The target is a HepT-like domain-containing protein from Chloroflexota.

Target sequence: MQGGAKYLHDFYNGTERIFERVAVRVDGDLPAGPNRHTLLLRRMGQPFGSRRPAVIDQALENKLANYLRFRHLFRHTYGYDLEWKRVRELGQALPGVLETIKTQLAAFLSTLAAQNPDTP

Starting binder, a nanobody numbered sequentially along the chain: DVQLVESGGGLVQPGGSLRLSCAASGDISSLIALGWYRQAPGKQRELVATIPGPDNIFYADSVKGRFTISRDNAKNTVYLQMNSLRPEDTAVYYCNAASLSRGGEIRQYWGQGTLVTVSS

Here is the predicted structure of the unmutated complex.
């Protein structure tokens, strides 16, 4: 049924891939260096100059930071070192986090789409 | 379905102010974003301001510092306060809303527009 820790790790990978596409296609570059993952998440929680609104709000950024921190631990520790209470808590929260991401990404994409030529 | 009704447009001298309102009604529980767009004669529709969330407000460079978008969730109404108006702000101003269905479908709704004319 569940690969709880791996599922949480893969969830963040998928989310980050979406954020990377926004950074490349809209912002024009990606953060670099040892903190690039944290910088990318933070960038999504802020407007980027005059090019776009924030992709996600501060509350969602803060929740996602927990999943980013977990991914870092997962990559650098064995599964036996992981706290199962924390895995359970993140897993139980994930359906709500997914719904929030879906809603906020849709709002962001709708803003970009509304500027298309001949949109009524 | 969602209906949007703009009001508050009119004729104003340069340097003057107007406040636009957009009241949303109908199946508004699925709305995820609200904003203002404008279309001047012979030009494409452009984003003026959007407020997909209370901490996620975005303005076009041409109006930043002069226009303020706000939302009254109790009244399902979004406002655009326009100060220091210039002749180049002359346009039909449209309210836009976006909804997200349970199946992930994004739909956009537009009002009929309200004319703002800035002229000596």
């Amino acid at each position: 049924m569940q690969g709880g820790a791996k599922y949480l790790h893969d969830f963040y990978n998928g989310t980050e891939r979406i954020f990377e596409r926004v950074a490349v296609r809209v912002d024009g570059d990606l953060p670099a260096g040892p903190n690039r993952h944290t910088l990318l998440l933070r960038r999504m929680g802020q407007p980027f100059g005059s090019r776009r609104p924030a992709v996600i709000d501060q509350a969602l950024e803060n929740k996602l930071a927990n999943y980013l921190r977990f991914r870092h631990l997962f990559r650098h520790t064995y599964g036996y070192d992981l706290e199962w209470k924390r895995v359970r808590e993140l897993g139980q929260a994930l359906p709500g986090v997914l719904e929030t991401i879906k809603t906020q990404l849709a709002a962001f994409l709708s803003t970009l789409a509304a500027q298309n030529p001949d949109t009524p | 379905d969602v209906q949007l009704v703009e009001s508050g447009g009119g004729l104003v001298q340069p340097g003057g102010s107007l406040r636009l309102s957009c009241a949303a009604s109908g199946d508004i529980s699925s709305l995820i974003a609200l904003g203002w767009y404008r279309q001047a004669p012979g030009k494409q529709r452009e984003l003026v301001a959007t407020i997909p969330g209370p901490d996620n407000i975005f303005y076009a460079d041409s109006v930043k510092g002069r226009f303020t978008i706000s939302r009254d969730n109790a009244k399902n109404t979004v406002y655009l306060q326009m100060n220091s108006l210039r002749p180049e702000d002359t346009a039909v101003y449209y309210c836009n809303a976006a909804s997200l269905s349970r199946g992930g479908e994004i739909r956009q709704y537009w009002g009929q527009g309200t004319l703002v004319t800035v002229s000596s």

Structures and outcomes alike are computed, not measured: each binding change reflects how a structure prediction model judges that variant's interface.

The first candidate combines I32V, T50S and R102Y in the starting nanobody, which serves as the parent sequence. Ile32, in CDR1, lies against target residues Thr103, Ala106 and Ala107. Thr50, in CDR2, makes only marginal contact with target Thr111, and Arg102, in CDR3, has no steady contact. The outcome of I32V, T50S and R102Y together is a predicted loss of binding to the target. The model does not settle on a placement for this variant, so its new contacts cannot be read. The old contacts do not explain the loss, and the three changes cannot be separated. The parent sequence stays as it is.

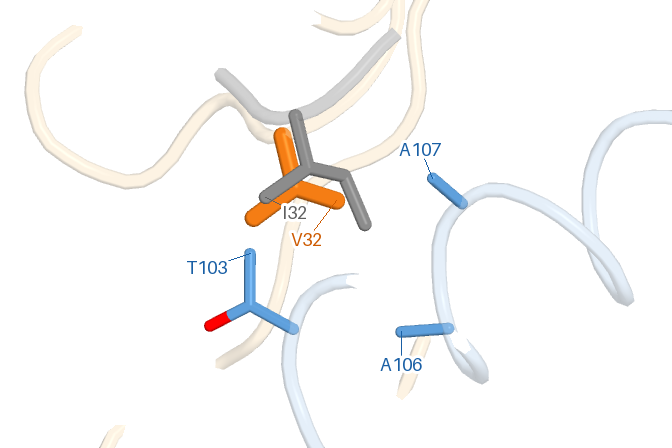
Close-up of I32V, with the old side chain in gray, the new one in orange and target residues Thr103, Ala106 and Ala107 in blue. In every panel, a dashed line is a polar contact in that particular model; only those that persist from model to model count as bonds in the text.

The next candidate carries I32L, A33S and A98N. Ile32 touches the same three target residues as before, its CDR1 neighbor Ala33 rests on target Ala107, and Ala98, at the start of CDR3, makes slight contact with target Ser110. The I32L, A33S, A98N variant binds the target far worse, probably, according to the prediction. Again the modelled placement is too uncertain to show what the new side chains do. One possible contributor is the polar hydroxyl that Ser33 brings to a spot where alanine had met alanine, but the other two changes may matter as much. None of the three is kept.

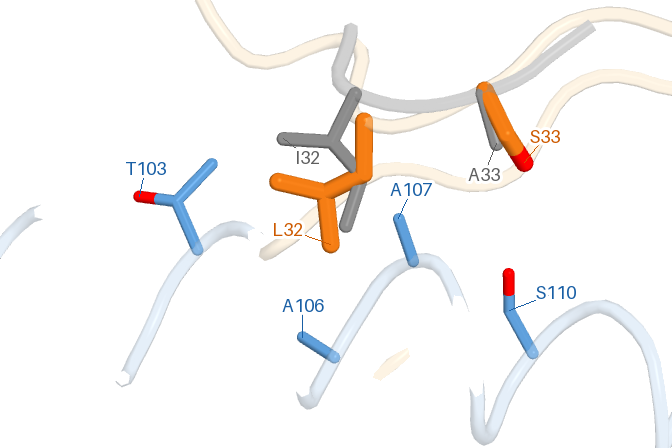
Close-up of I32L and A33S, with the variant laid onto the earlier design's pose and target residues Thr103, Ala106, Ala107 and Ser110 drawn.

Three CDR3 changes come together in the following candidate: L100P, S101D and I106L. Leu100 sits against target Lys102 and Ala106, Ile106 also contacts target Ala106, and Ser101 has no steady contact. The L100P, S101D, I106L variant is predicted to lose affinity for the target. No reliable placement emerges for the new side chains. Proline is smaller than leucine, so Pro100 may cover less of the target surface, though this is an inference and the trio does not isolate it. The parent sequence is unchanged.

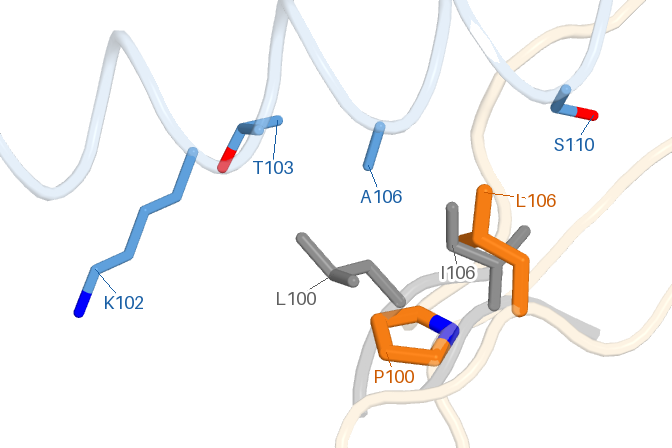
Close-up of I106L and L100P, with target residues Lys102, Thr103, Ala106 and Ser110 drawn.

The next candidate joins I32A in CDR1, N56D in CDR2 and S101I in CDR3. Ile32 holds its contacts with target Thr103, Ala106 and Ala107; Asn56 only just reaches target Ala54; Ser101 has no steady contact. The prediction for I32A, N56D and S101I lists their joint effect on binding as strongly unfavorable. The model is unsure how this variant sits, so no new contacts can be described. Alanine is much smaller than isoleucine, and a likely contributor is the hydrophobic contact that Ala32 can no longer supply. The other two changes remain possible causes, and all three are dropped.

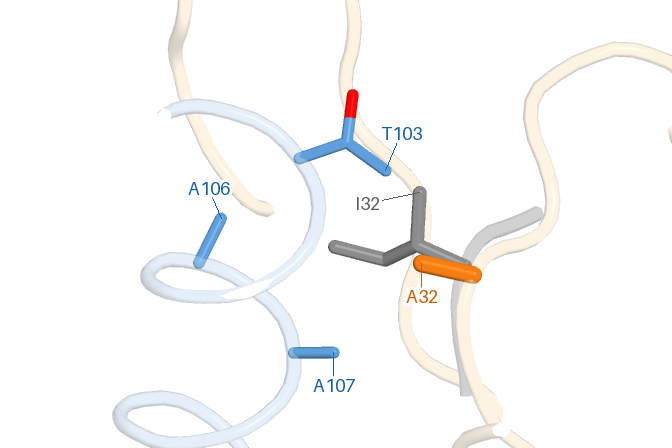
Close-up of I32A, with the variant laid onto the earlier design's pose and target residues Thr103, Ala106 and Ala107 drawn.

S101V, R102K and G104W then alter a stretch of CDR3 in which none of the three original residues, Ser101, Arg102 or Gly104, has a steady target contact. The outcome of S101V, R102K and G104W is no real change in predicted binding to the target. Val101 and the binder's Lys102 still lack steady contacts, while Trp104 now lies against the target's own Lys102. That added contact brings no predicted benefit, and the contacts do not show why. The parent sequence is retained without these changes.

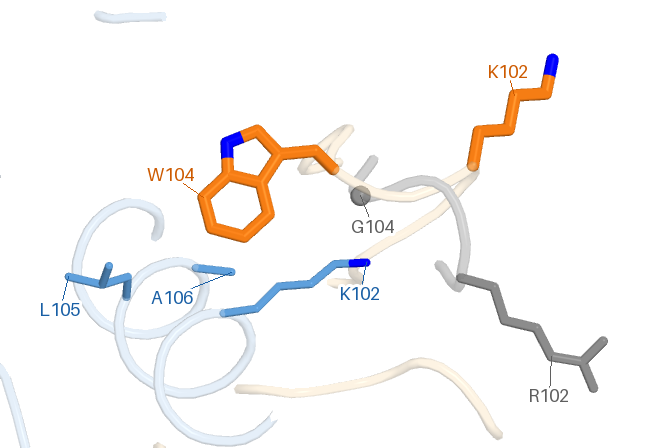
Close-up of G104W and R102K, with target residues Lys102, Leu105 and Ala106 drawn.

The next candidate has S101P, R102M and Q108D, all in CDR3. Ser101 and Arg102 are without steady contacts, whereas the side chain of Gln108 hydrogen-bonds to the backbone of target Ser110. The S101P, R102M, Q108D variant binds the target far worse, probably, in the model's estimate. Its placement is not resolved with any confidence. Asp108 puts a negative charge where a neutral side chain had been, which may suit this spot poorly, but Pro101 and Met102 arrive at the same time and the cause stays open. The parent sequence does not change.

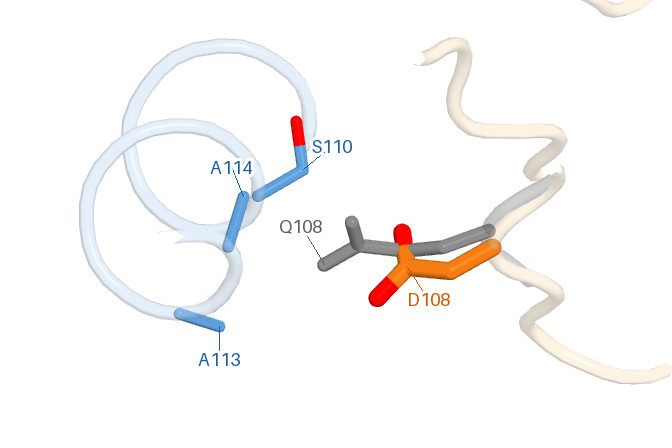
Close-up of Q108D, with the variant laid onto the earlier design's pose and target residues Ser110, Ala113 and Ala114 drawn.

P52L is a single change in CDR2. Pro52 has only a marginal contact with target Ala107. The P52L variant is predicted to gain a large amount of affinity for the target. Leu52 now nestles against target Pro53, Ala107 and Phe108. The likely reason is size: leucine offers a larger hydrophobic side chain to a hydrophobic part of the target. Because the change stands alone, the predicted gain belongs to it. P52L is carried forward, and the parent sequence now has Leu52.

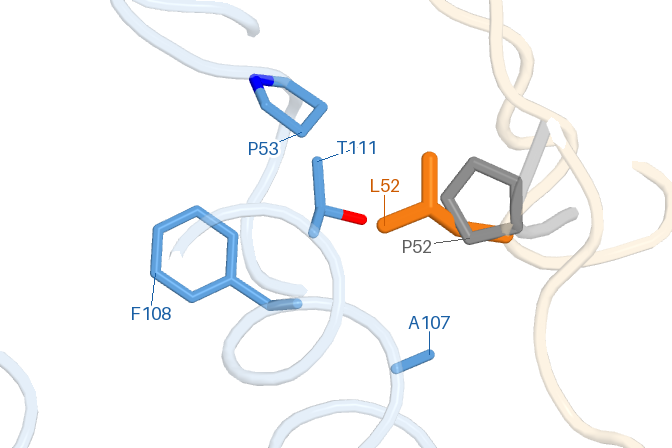
Close-up of P52L, with target residues Pro53, Ala107, Phe108 and Thr111 drawn.

The following candidate adds N56F and F58T in CDR2 and A98T in CDR3. In the new parent sequence, the Asn56 side chain hydrogen-bonds to the backbone of target Ala54, and Phe58 lies across target Pro47, Ser50, Arg52 and Pro53. Ala98 still meets target Ser110 only lightly. The prediction for N56F, F58T and A98T lists their joint effect on binding as strongly unfavorable. No dependable placement is available for the variant. Thr58 is smaller than phenylalanine and lacks its aromatic ring, so lost contact at position 58 is a plausible factor, though not an isolated one. The parent sequence stays with Leu52 as its only change from the start.

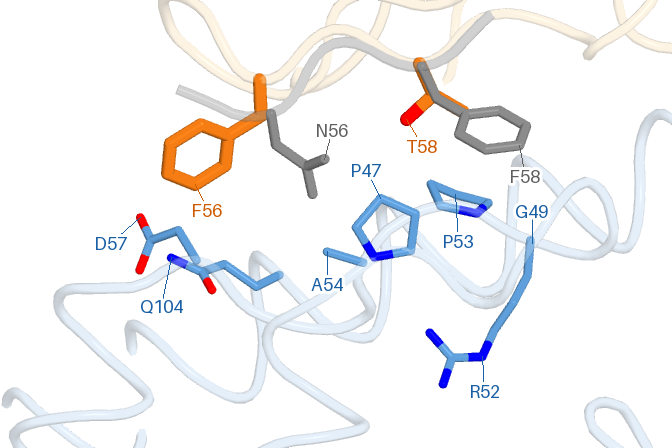
Close-up of N56F and F58T, with the variant laid onto the earlier design's pose and target residues Pro47, Gly49, Arg52, Pro53, Ala54, Asp57 and Gln104 drawn.

I32V now appears alone. Ile32, in CDR1, contacts target Thr103, Ala106 and Ala107. The outcome of I32V is no real change in predicted binding to the target. Val32 keeps all three contacts, which probably explains the result: valine is slightly smaller but equally hydrophobic. Elsewhere in this model, the binder's Asp55 comes near target Asp57, placing two negative charges close together. The change is not carried forward.

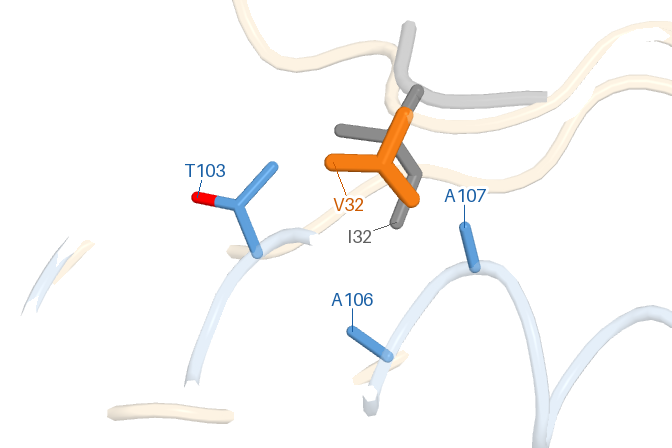
Close-up of I32V, with target residues Thr103, Ala106 and Ala107 drawn.

The next candidate brings N56Y and F58L in CDR2 together with L100R in CDR3. Asn56 holds its side-chain hydrogen bond to the backbone of target Ala54, Phe58 covers target Pro47, Ser50, Arg52 and Pro53, and Leu100 sits against target Lys102 and Ala106. The N56Y, F58L, L100R variant binds the target far worse, probably, by the model's reckoning. It gives no trustworthy placement for the new side chains. Arg100 would bring a positive charge to the neighborhood of target Lys102, also positive, and repulsion there may contribute. Three contacting residues change at once, however, so no single one can be blamed. The parent sequence is unaltered.

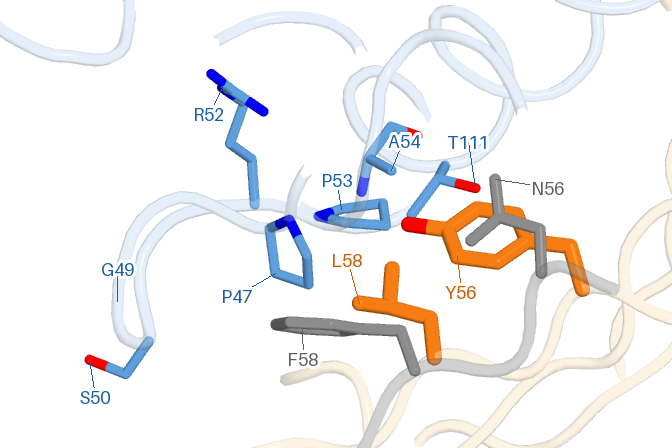
Close-up of N56Y and F58L, with the variant laid onto the earlier design's pose and target residues Pro47, Gly49, Ser50, Arg52, Pro53, Ala54 and Thr111 drawn.

Q108N is a single change in CDR3, where the Gln108 side chain hydrogen-bonds to the backbone of target Ser110. The Q108N variant is predicted to keep the affinity of the running best. Asn108, one carbon shorter, loses that hydrogen bond and makes only light contact with target Ser110, Ala113 and Ala114. Meanwhile the binder's Ile106 reaches target Leu109 and Leu52 reaches target Thr111, while Phe58 lets go of target Ser50. Asp55 also comes near target Asp57, which carries the same charge. These gains and losses may roughly cancel. The change is not adopted here.

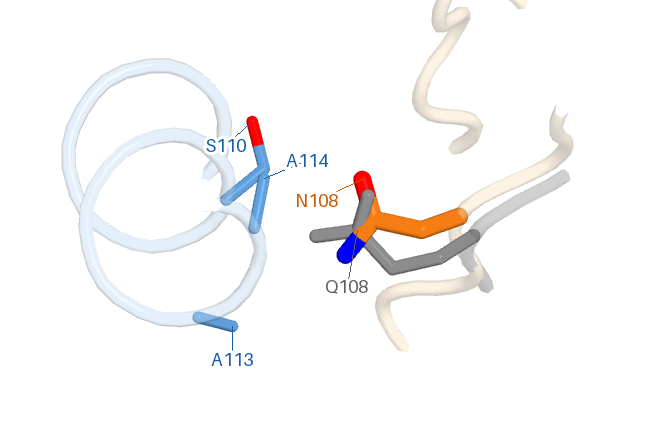
Close-up of Q108N, with target residues Ser110, Ala113 and Ala114 drawn.

The next candidate pairs Q108N with two CDR2 changes, D55S and F58Y. In the parent sequence Asp55 has no steady contact, Phe58 lies against target Pro47, Ser50, Arg52 and Pro53, and Gln108 bonds to the backbone of target Ser110. The prediction for D55S, F58Y and Q108N lists their joint effect on binding as favorable. Ser55 lightly meets target Asp57, Tyr58 keeps Pro47, Arg52 and Pro53, and Asn108 again has only light contacts. Ile106 gains target Leu109, while Ala33 loses target Ala107 and Leu52 loses target Phe108. Removing a negative charge near Asp57 may help. Q108N alone is predicted to be neutral, but D55S and F58Y are not separated. All three changes enter the parent sequence.

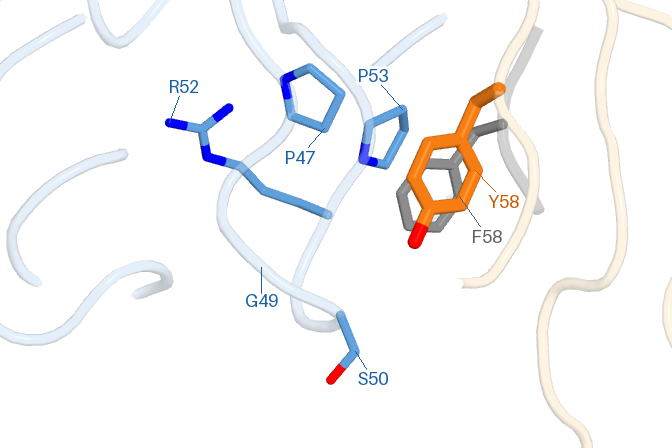
Close-up of F58Y, with target residues Pro47, Gly49, Ser50, Arg52 and Pro53 drawn.

L31F, I32V and G53S follow as a set. Leu31 in CDR1 and Gly53 in CDR2 have no steady target contact, and Ile32 retains its contacts with target Thr103, Ala106 and Ala107. The outcome of L31F, I32V and G53S is a predicted gain in binding to the target. Phe31 still has no steady contact and Val32 keeps those of isoleucine, but Ser53 hydrogen-bonds to target Asp57 and rests on target Gln104. Ser55 now hydrogen-bonds to Asp57 too, Asn56 lies against it, and Ala33 regains target Ala107. The new polar contacts with a charged aspartate are a likely reason, although G53S is not tested alone. All three changes join the parent sequence.

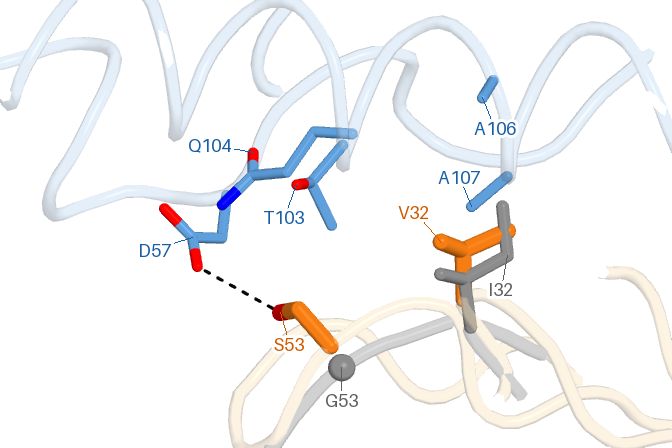
Close-up of I32V and G53S, with target residues Asp57, Thr103, Gln104, Ala106 and Ala107 drawn.

N56L is another single CDR2 change. Asn56 hydrogen-bonds through its side chain to the backbone of target Ala54 and lies against target Asp57. The N56L variant binds the target worse, probably, the model suggests. Leu56 still contacts Ala54, but its hydrocarbon side chain cannot form the hydrogen bond, which likely accounts for part of the loss. The hydrogen bonds from Ser53 and Ser55 to Asp57 disappear as well. Asn56 stays in the parent sequence.

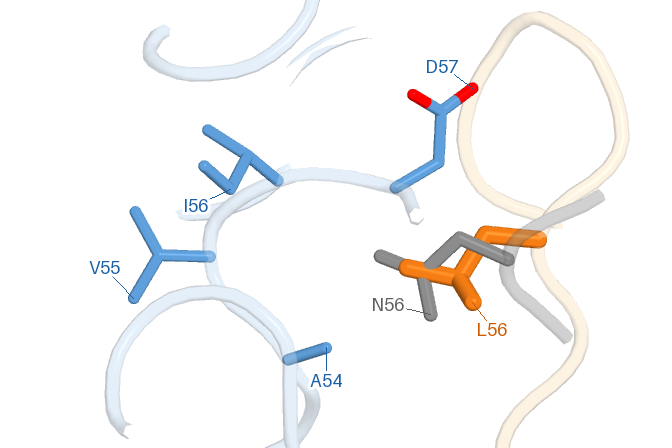
Close-up of N56L, with target residues Ala54, Val55, Ile56 and Asp57 drawn.

The next candidate combines A33L in CDR1 with S55N and Y58T in CDR2. Ala33 touches target Ala107, Ser55 hydrogen-bonds to target Asp57, and Tyr58 lies against target Arg52 and Pro53. The A33L, S55N, Y58T variant is predicted to lose much of its affinity for the target. The modelled binder adopts a different pose: Leu33 sits against target Ala106, while Asn55 and Thr58 have no steady contact. With the whole placement shifted, the contacts cannot show which change is responsible. The parent sequence is kept.

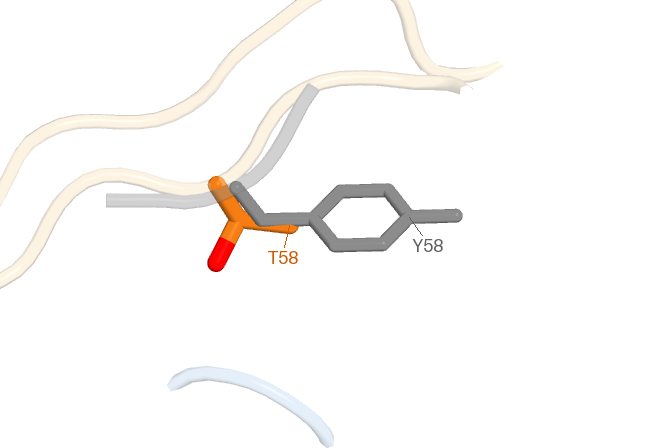
Close-up of Y58T, with the old binder laid onto the new pose and no target residue close enough to be drawn.

Y58S tests the same CDR2 position by itself, replacing the tyrosine that contacts target Arg52 and Pro53. The prediction for Y58S lists its effect on binding as unfavorable. Ser58 retains only a faint contact with Pro53. Leu52 gains target Thr111, but Leu47 loses its backbone hydrogen bond to target Gln115 and Asn56 no longer lies against Asp57. The loss of a large aromatic side chain is the probable reason. Tyr58 remains in the parent sequence.

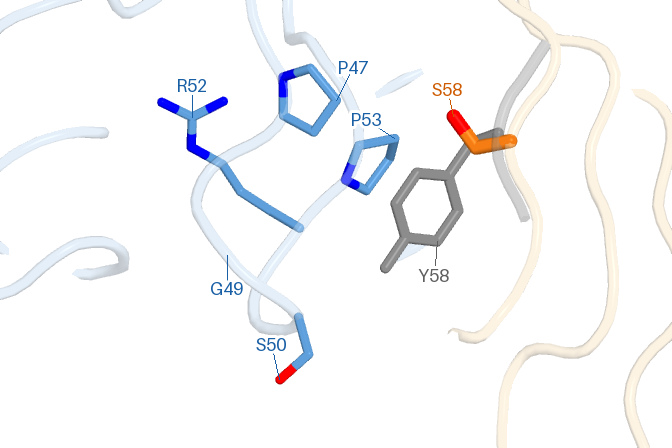
Close-up of Y58S, with target residues Pro47, Gly49, Ser50, Arg52 and Pro53 drawn.

L52M, S55R and Y58N change three CDR2 residues together. Leu52 contacts target Pro53 and Ala107, Ser55 hydrogen-bonds to target Asp57, and Tyr58 covers target Arg52 and Pro53. The outcome of L52M, S55R and Y58N is a large predicted loss of binding to the target. Met52 keeps both of leucine's contacts and adds target Thr111, so its contacts do not account for the drop. Arg55 loses the bond to Asp57 and only skims target Ala59, while Asn58 keeps Pro53 but not Arg52. The smaller, non-aromatic Asn58 may contribute, yet the shares cannot be divided. The parent sequence does not change.

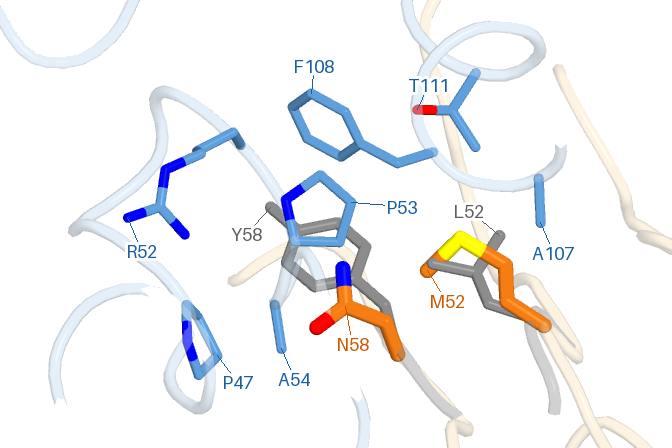
Close-up of L52M and Y58N, with target residues Pro47, Arg52, Pro53, Ala54, Ala107, Phe108 and Thr111 drawn.

N56W returns to position 56 in CDR2, where Asn56 bonds to the backbone of target Ala54 and lies against target Asp57. The N56W variant binds the target far worse, probably, as modelled. Trp56 contacts target Pro53, Ala54 and Asp57, so it touches more residues than asparagine did. However, the hydrogen bond to Ala54 is gone, as are those from Ser53 and Ser55 to Asp57. Losing these polar contacts probably outweighs the added bulk. The change is discarded.

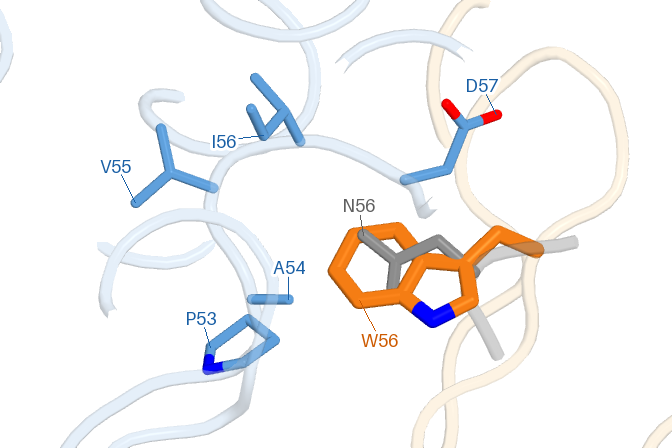
Close-up of N56W, with target residues Pro53, Ala54, Val55, Ile56 and Asp57 drawn.

The best predicted design is therefore the parent sequence carrying L31F, I32V, P52L, G53S, D55S, F58Y and Q108N, which is modelled as binding far better than the starting nanobody.

Final binder sequence: DVQLVESGGGLVQPGGSLRLSCAASGDISSFVALGWYRQAPGKQRELVATILSPSNIYYADSVKGRFTISRDNAKNTVYLQMNSLRPEDTAVYYCNAASLSRGGEIRNYWGQGTLVTVSS

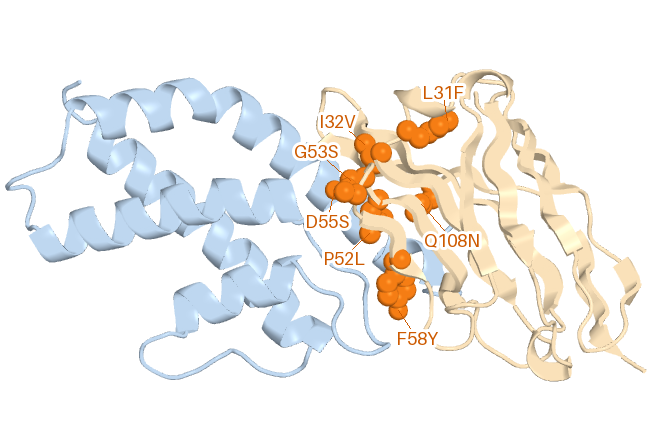
The whole final complex, with the target in pale blue, the binder in pale orange and the side chains that differ from the start as orange spheres.

For this target, the predictions favor a binder that sets hydrophobic side chains against the helix around Ala106 and Ala107 and polar ones beside Asp57. Position 52 has the clearest lesson: leucine in place of proline gives a large predicted gain on its own. Position 32 accepts isoleucine or valine equally; alanine and leucine there appear only in losing combinations. Position 33 favors small alanine, with the same caution about its serine and leucine variants.

Position 58 calls for a large aromatic residue facing Arg52 and Pro53. Phenylalanine and tyrosine both serve, serine alone is predicted to weaken binding, and threonine, leucine and asparagine occur only in combinations that lose heavily. Position 56 wants asparagine, whose side chain bonds to the backbone of Ala54. Leucine and tryptophan each lose when tested alone, so extra bulk or greasiness is no substitute. Serines at 53 and 55 suit Asp57 in the best model, though each arrived with other changes, and a negative charge at 55 is probably best avoided.

In CDR3, Leu100 and Ile106 supply hydrophobic contact near Ala106. Their replacements came only in losing groups, but a positive charge at 100, close to Lys102, looks risky. Position 108 tolerates glutamine or asparagine, while aspartate is doubtful. In the framework, Tyr37, Arg45, Leu47 and Trp110 contact the end of the site around Ala114 and Gln115; none was varied, so the sensible course is to leave them alone. Above all, a new contact is predicted to help only when it does not cost the hydrogen bonds and aromatic packing already in place.